Designing a minibinder against an EfeO-type cupredoxin-like protein

The target is an EfeO-type cupredoxin-like domain-containing protein from Pseudomonadota.

Target sequence: MLMLFLIATDVVAQTPEFEIEIREHLFYPSELRIPAGQKIKLIIRNLDATPEEFESYELNREKVIVGNSQGIVFIGPLKAGEYPFFGEFNPKTAQGKVIVE

Starting binder: DDDDADPALFSPDDPDVKIIQKYFRRAHEVKLARGVSHEEFLGHVRQALEELGAGHLLPEFAAIAEEYRGDYAAAKRKVRAAFFRALRRMRQ

Here is the predicted structure of the unmutated complex.
């Protein structure tokens, strides 16, 4: 009696990826929703010609992103809550928050 | 990278990290409301150092900030990196 052995292929869980664009010194989206309790890969695309610094004290993260380029910032695992971020070079306009739920 | 101060090595729930970030958040709020002078920024740095029990490091931190006088973003970035380097030293 041949026993069919089903080998479960492990799908390597990818770190969830989320994107933020910077254009005209604004973040898009300005409110980003992500799941709690997971490591998150945040891709920040700077579409402006000028540099920007993605910065958040609550996330304990900062990254300078050269104009017309992108940066990657890993965050989490995080508890549910709101985590403001801003652009240090344009802090009055480049504002946003990560909403963890 | 070149500062050897990786904030990702520290949990955002770390009490010392919360102290550091509290005073940087306060300086940021002042900057948005009315601007922040170099001396006022150093006042926040001094308060953070004192709360960390590291007030003796103020001359080192002031020297770093002075190197970037006139460039608040750079001064803040370098001083913040210095805080995380100091935390690593104190915990070794």
């Amino acid at each position: 009696m041949l026993m069919l052995f089903l080998i479960a292929t492990d799908v390597v869980a990818q770190t969830p990826e989320f994107e933020i664009e910077i254009r005209e010194h604004l973040f898009y989206p300005s409110e980003l929703r992500i799941p709690a309790g997971q490591k998150i890969k945040l891709i920040i695309r700077n579409l402006d010609a000028t540099p920007e610094e993605f910065e958040s004290y609550e996330l304990n993260r900062e990254k300078v992103i050269v104009g017309n380029s992108q940066g990657i910032v890993f965050i989490g695992p995080l508890k549910a809550g709101e985590y403001p971020f801003f652009g240090e070079f344009n802090p009055k306009t480049a504002q946003g928050k990560v909403i963890v739920e | 990278d070149d500062d050897d101060a990786d904030p990702a090595l520290f949990s955002p729930d770390d009490p010392d990290v919360k102290i550091i970030q509290k005073y940087f958040r306060r300086a940021h709020e002042v900057k948005l409301a009315r601007g922040v002078s170099h001396e006022e920024f150093l006042g926040h740095v001094r308060q953070a150092l004192e709360e960390l029990g590291a007030g003796h490091l103020l001359p080192e931190f002031a020297a770093i900030a002075e190197e970037y006088r006139g460039d608040y973003a750079a001064a803040k970035r370098k001083v913040r990196a210095a805080f995380f380097r100091a935390l690593r030293r104190m915990r070794q």

All structures and outcomes here come from computer prediction, and none from laboratory measurement.

The starting binder is our first reference, and the first change is H28->M. In helix 2, H28 rests against the target's Y57 and F86. The change is predicted to destabilize the complex. Methionine reaches only F86, and binder K76 gains salt bridges but loses its hydrogen bond to Y57. A flat ring may fit this aromatic patch better.

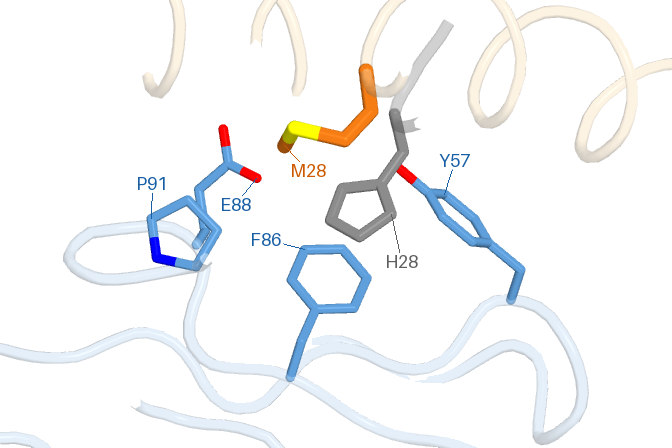
H28->M, with the old side chain in gray, the new one in orange and target Y57, F86, E88 and P91 in blue. Throughout, dashed lines are the polar contacts of just the one model drawn; the description keeps to bonds found in a majority of the models.

K76->V replaces a helix 5 lysine that forms salt bridges with target E55 and E88 and a hydrogen bond with Y57. The prediction is a less stable complex. The variant cannot be placed reliably on the target, so its contacts offer no explanation.

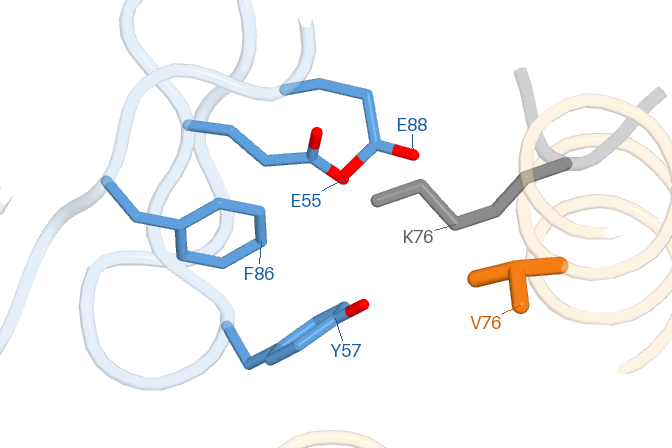
K76->V beside target E55, Y57, F86 and E88.

D13->E lengthens a loop residue that pairs with the target's K79. Predicted stability stays about the same, and the reference stands. Glutamate preserves the salt bridge and adds packing against K79, apparently to little effect.

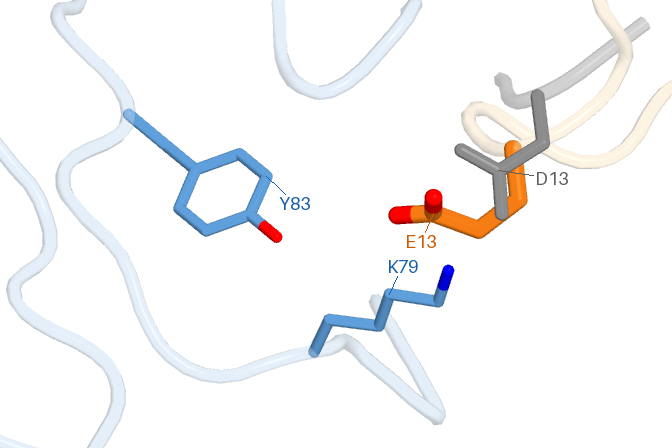
D13->E near target K79 and Y83.

F24->I removes a helix 2 ring that lies against target Y57. This is predicted to destabilize the complex. Isoleucine still meets Y57, but binder K76 loses its hydrogen bond to that tyrosine, and binder L32 loses touch with target K92. The ring probably helps seat Y57.

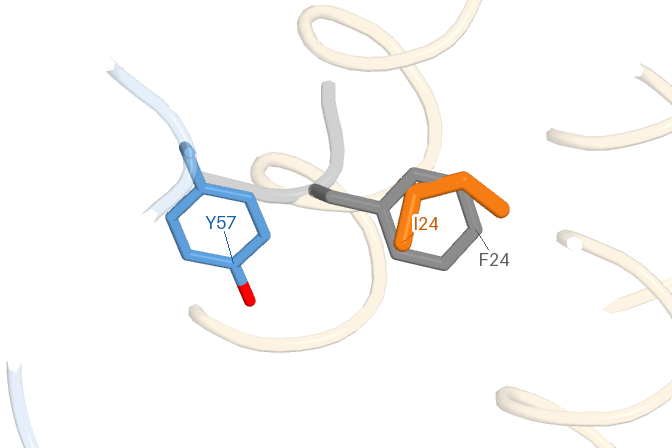
F24->I with target Y57.

F84->Y adds a hydroxyl to a helix 5 ring in contact with target N60. Predicted stability falls. Tyrosine makes a hydrogen bond to N60 while binder Q21 loses its own, so the new bond may merely displace an existing one.

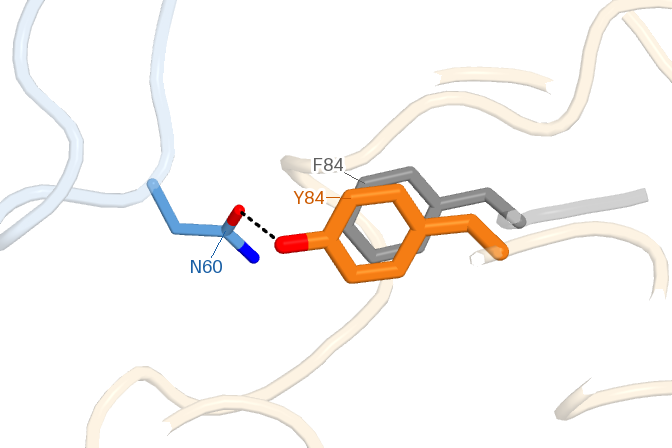
F84->Y with target N60.

D13->H removes the loop's negative charge opposite target K79. The change is predicted to stabilize the complex, and this variant becomes the reference. Histidine hydrogen-bonds to the backbone of K79 and nestles against both K79 and target Y83, although binder Q21 loses its bond to target N60. Fit seems to matter more here than charge pairing.

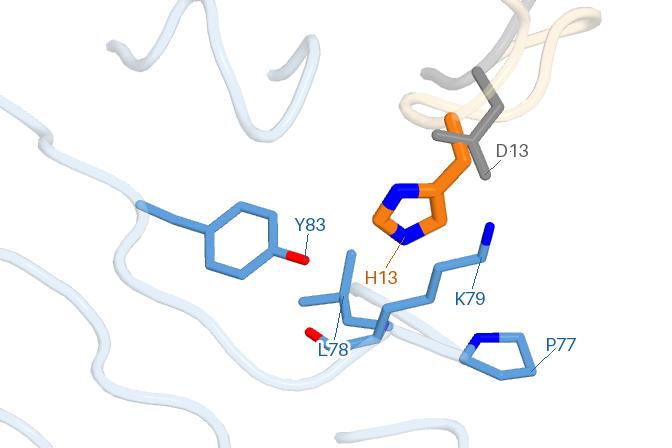
D13->H among target P77, L78, K79 and Y83.

P7->Q alters helix 1, where proline now only grazes target N60 and R61. The complex is predicted to be more stable, so Q7 joins H13 in the reference. Q7 forms hydrogen bonds with N60, including its backbone, and with target E62. Binder Q21 regains its bond to N60, and binder P12 meets target L59. Glutamine can both donate and accept hydrogen bonds, which likely suits this polar site.

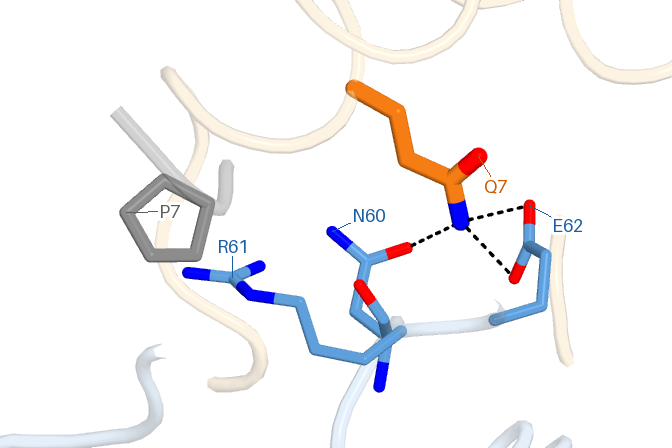
P7->Q near target N60, R61 and E62, with the old binder laid onto the new pose.

P12->D puts an acid in place of the loop proline touching target L59. It is predicted to destabilize the complex severely. No dependable binding arrangement emerges, so we can only suspect that a charge beside leucine, or a looser loop, is costly.

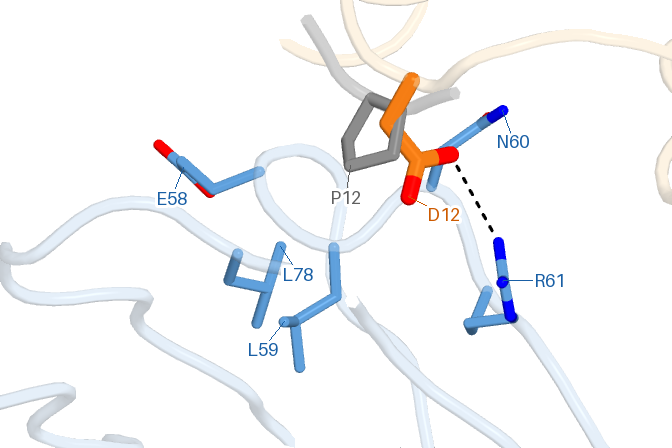
P12->D among target E58, L59, N60, R61 and L78.

K76->M swaps the lysine bonded to target E55, E88 and Y57 for a neutral chain of similar length. Predicted stability drops sharply. Methionine makes no lasting target contact, while binder K31 picks up a salt bridge to E88. The lost bonds may contribute, but this variant does not establish the cause.

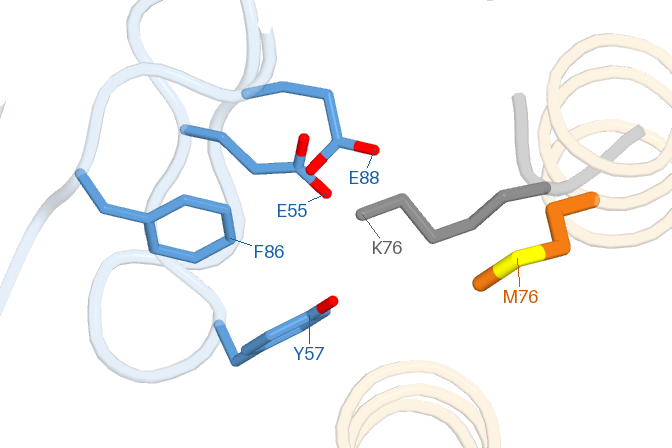
K76->M beside target E55, Y57, F86 and E88.

F24->I, now on the reference carrying Q7 and H13, again removes the ring next to target Y57. The change is predicted to destabilize this complex too. Isoleucine scarcely reaches Y57, and binder K76 again loses its hydrogen bond there, supporting the idea that F24 positions the tyrosine.

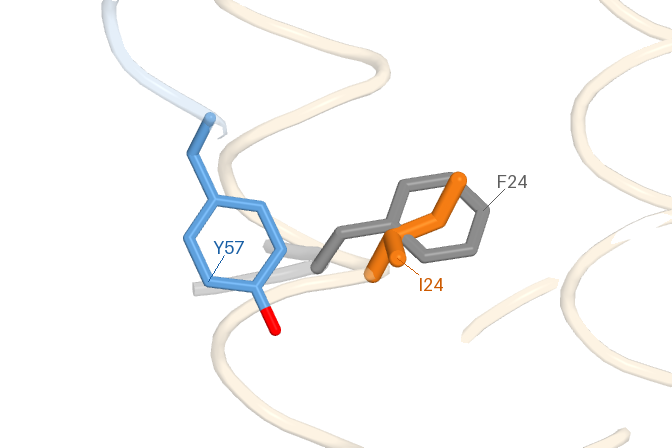
F24->I beside target Y57.

H28->L offers a branched hydrocarbon where histidine meets target Y57 and F86. A less stable complex is predicted. Leucine touches both rings, so lost partners do not explain the result. Together with the methionine variant, it suggests that histidine's shape or polarity matters.

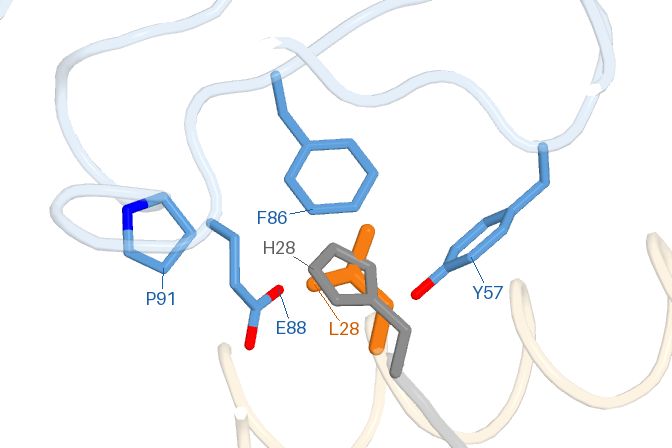
H28->L among target Y57, F86, E88 and P91.

Q21->L changes a helix 2 residue that leans on target Y57 and hydrogen-bonds to N60. This is predicted to destabilize the complex greatly. Leucine contacts both residues, but its side chain cannot form a hydrogen bond, probably leaving the N60 amide short of a polar partner.

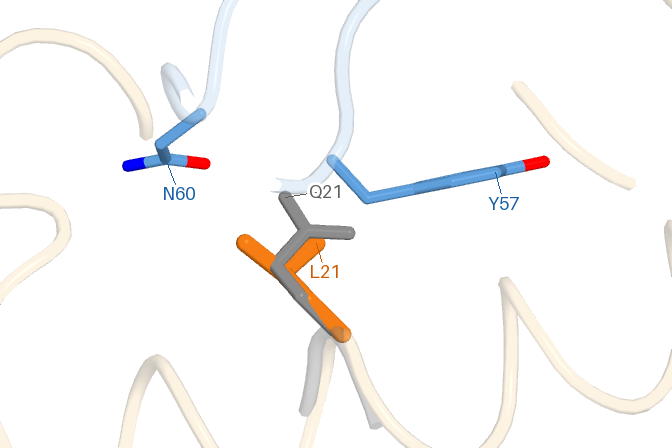
Q21->L with target Y57 and N60.

K76->T puts a small polar residue in place of the lysine linked to target E55, E88 and Y57. Predicted stability is essentially unchanged, and the reference keeps lysine. Like methionine, threonine has no persistent target contact, and binder K31 pairs with E88. The lysine's bonds therefore appear dispensable in some variants, and the contacts do not explain why threonine is tolerated when valine and methionine are not.

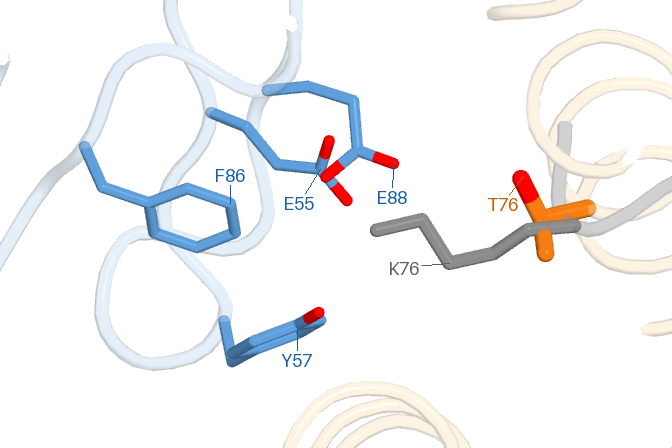
K76->T beside target E55, Y57, F86 and E88.

R80->L removes a helix 5 charge that bridges target E55 and E62. The predicted effect is neutral, and the change is not kept. Leucine only brushes those acids and target Y57, and binder K76 loses its bond to Y57. Arginine's salt bridges seem to bring little net benefit.

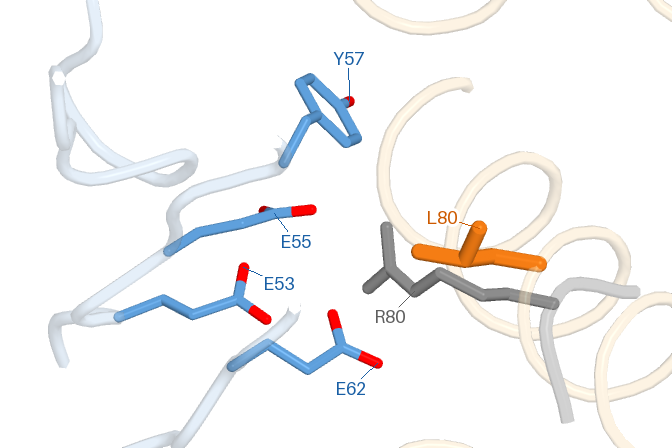
R80->L near target E53, E55, Y57 and E62.

F10->I changes a loop residue whose backbone hydrogen-bonds to target N60. A large loss of stability is predicted. The bond disappears, leaving only a glancing contact. Isoleucine branches close to the backbone and may distort the loop, which would explain how a side-chain change breaks a backbone bond.

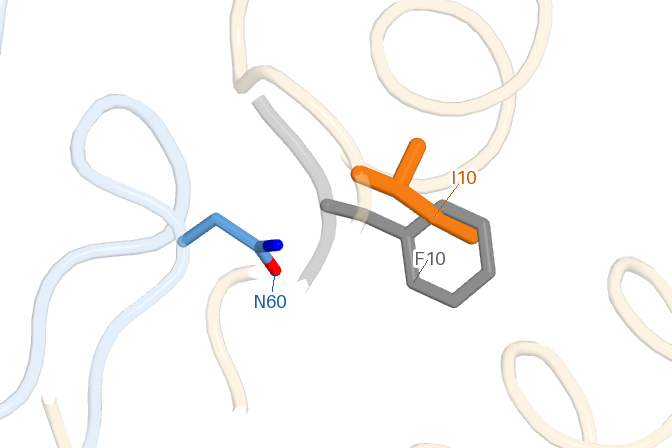
F10->I with target N60.

Q7->T shortens the residue bonded to target N60 and E62. The change is predicted to destabilize the complex. Threonine still packs against N60 and bonds to it through the binder backbone, but the other hydrogen bonds vanish. It is probably too short to make them.

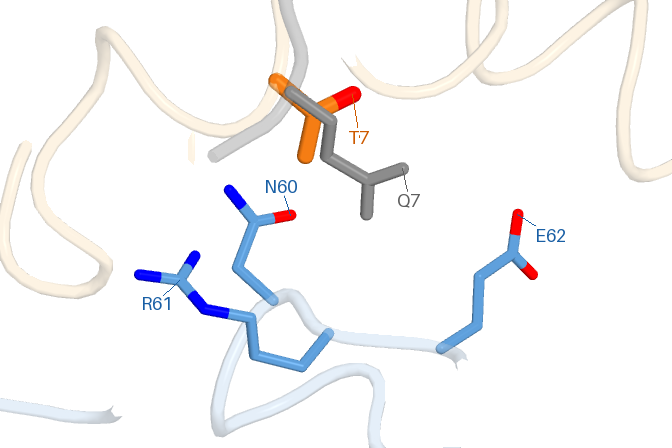
Q7->T near target N60, R61 and E62.

R80->K keeps the positive charge that faces target E55 and E62. It is predicted to stabilize the complex and enters the reference. Lysine retains both salt bridges, and binder R77 gains contact with target V64. The smaller charged group may let helix 5 settle more comfortably.

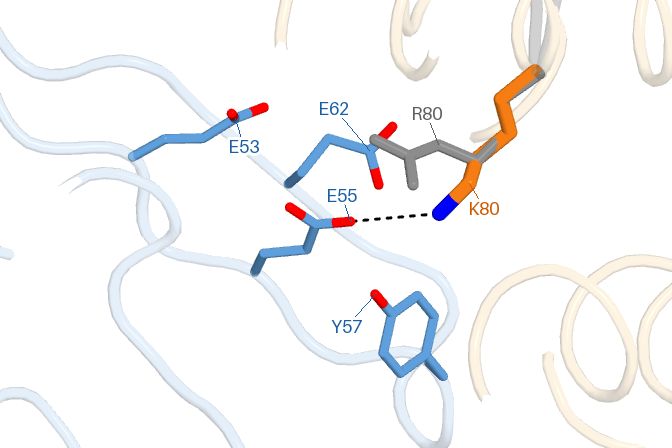
R80->K near target E53, E55, Y57 and E62.

Y23->H changes a helix 2 residue with no consistent target contact. Predicted stability rises, and this variant becomes the reference. Histidine has no regular partner on the target either, so the contacts leave the gain unexplained.

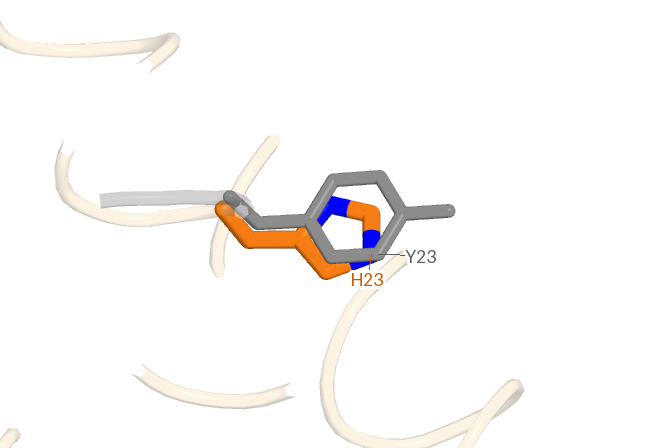
Y23->H, with no target residue close enough to be drawn.

R25->E reverses the charge of a helix 2 residue that lies against target Y57 and pairs with E58. The complex is predicted to be about as stable as before, and the reference keeps arginine. Glutamate maintains the Y57 contact despite sitting near the like-charged E58, suggesting that the salt bridge contributes little.

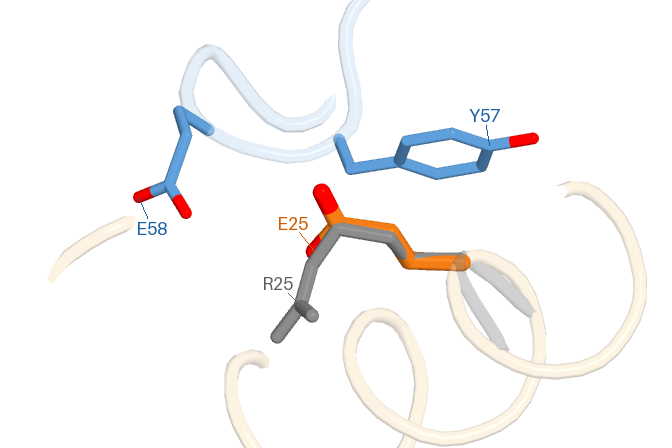
R25->E with target Y57 and E58.

The best design carries P7->Q, D13->H, Y23->H and R80->K. Together these changes are predicted to stabilize the complex greatly relative to the start, and the interface is modelled with confidence.

Final binder: DDDDADQALFSPHDPDVKIIQKHFRRAHEVKLARGVSHEEFLGHVRQALEELGAGHLLPEFAAIAEEYRGDYAAAKRKVKAAFFRALRRMRQ

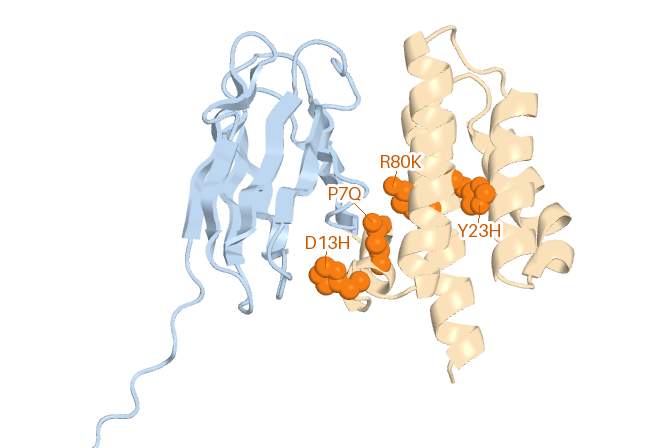
The final complex, with the target in pale blue, the binder in pale orange and the side chains that differ from the start as orange spheres.

The predictions favor a binder organized around the target's N60 and Y57. Near N60, they favor glutamines at binder positions 7 and 21, phenylalanine over tyrosine at 84, and a loop that keeps F10 and P12. Histidine at 13 suits target K79 and Y83. Around Y57, the preferred binder side chains are the flat rings of F24 and H28.

Opposite the target's acidic E55, E62 and E88, lysines at binder positions 76 and 80 serve well, although threonine is tolerated at 76 and leucine matches arginine at 80. Histidine is favored at 23 for no evident reason, and the charge at 25 seems to matter little. The changes to avoid, by these predictions, are aliphatic replacements for the binder's rings at 10, 24 and 28, a shorter side chain at 7, an acid at 12, and nonpolar side chains at 21 or 76.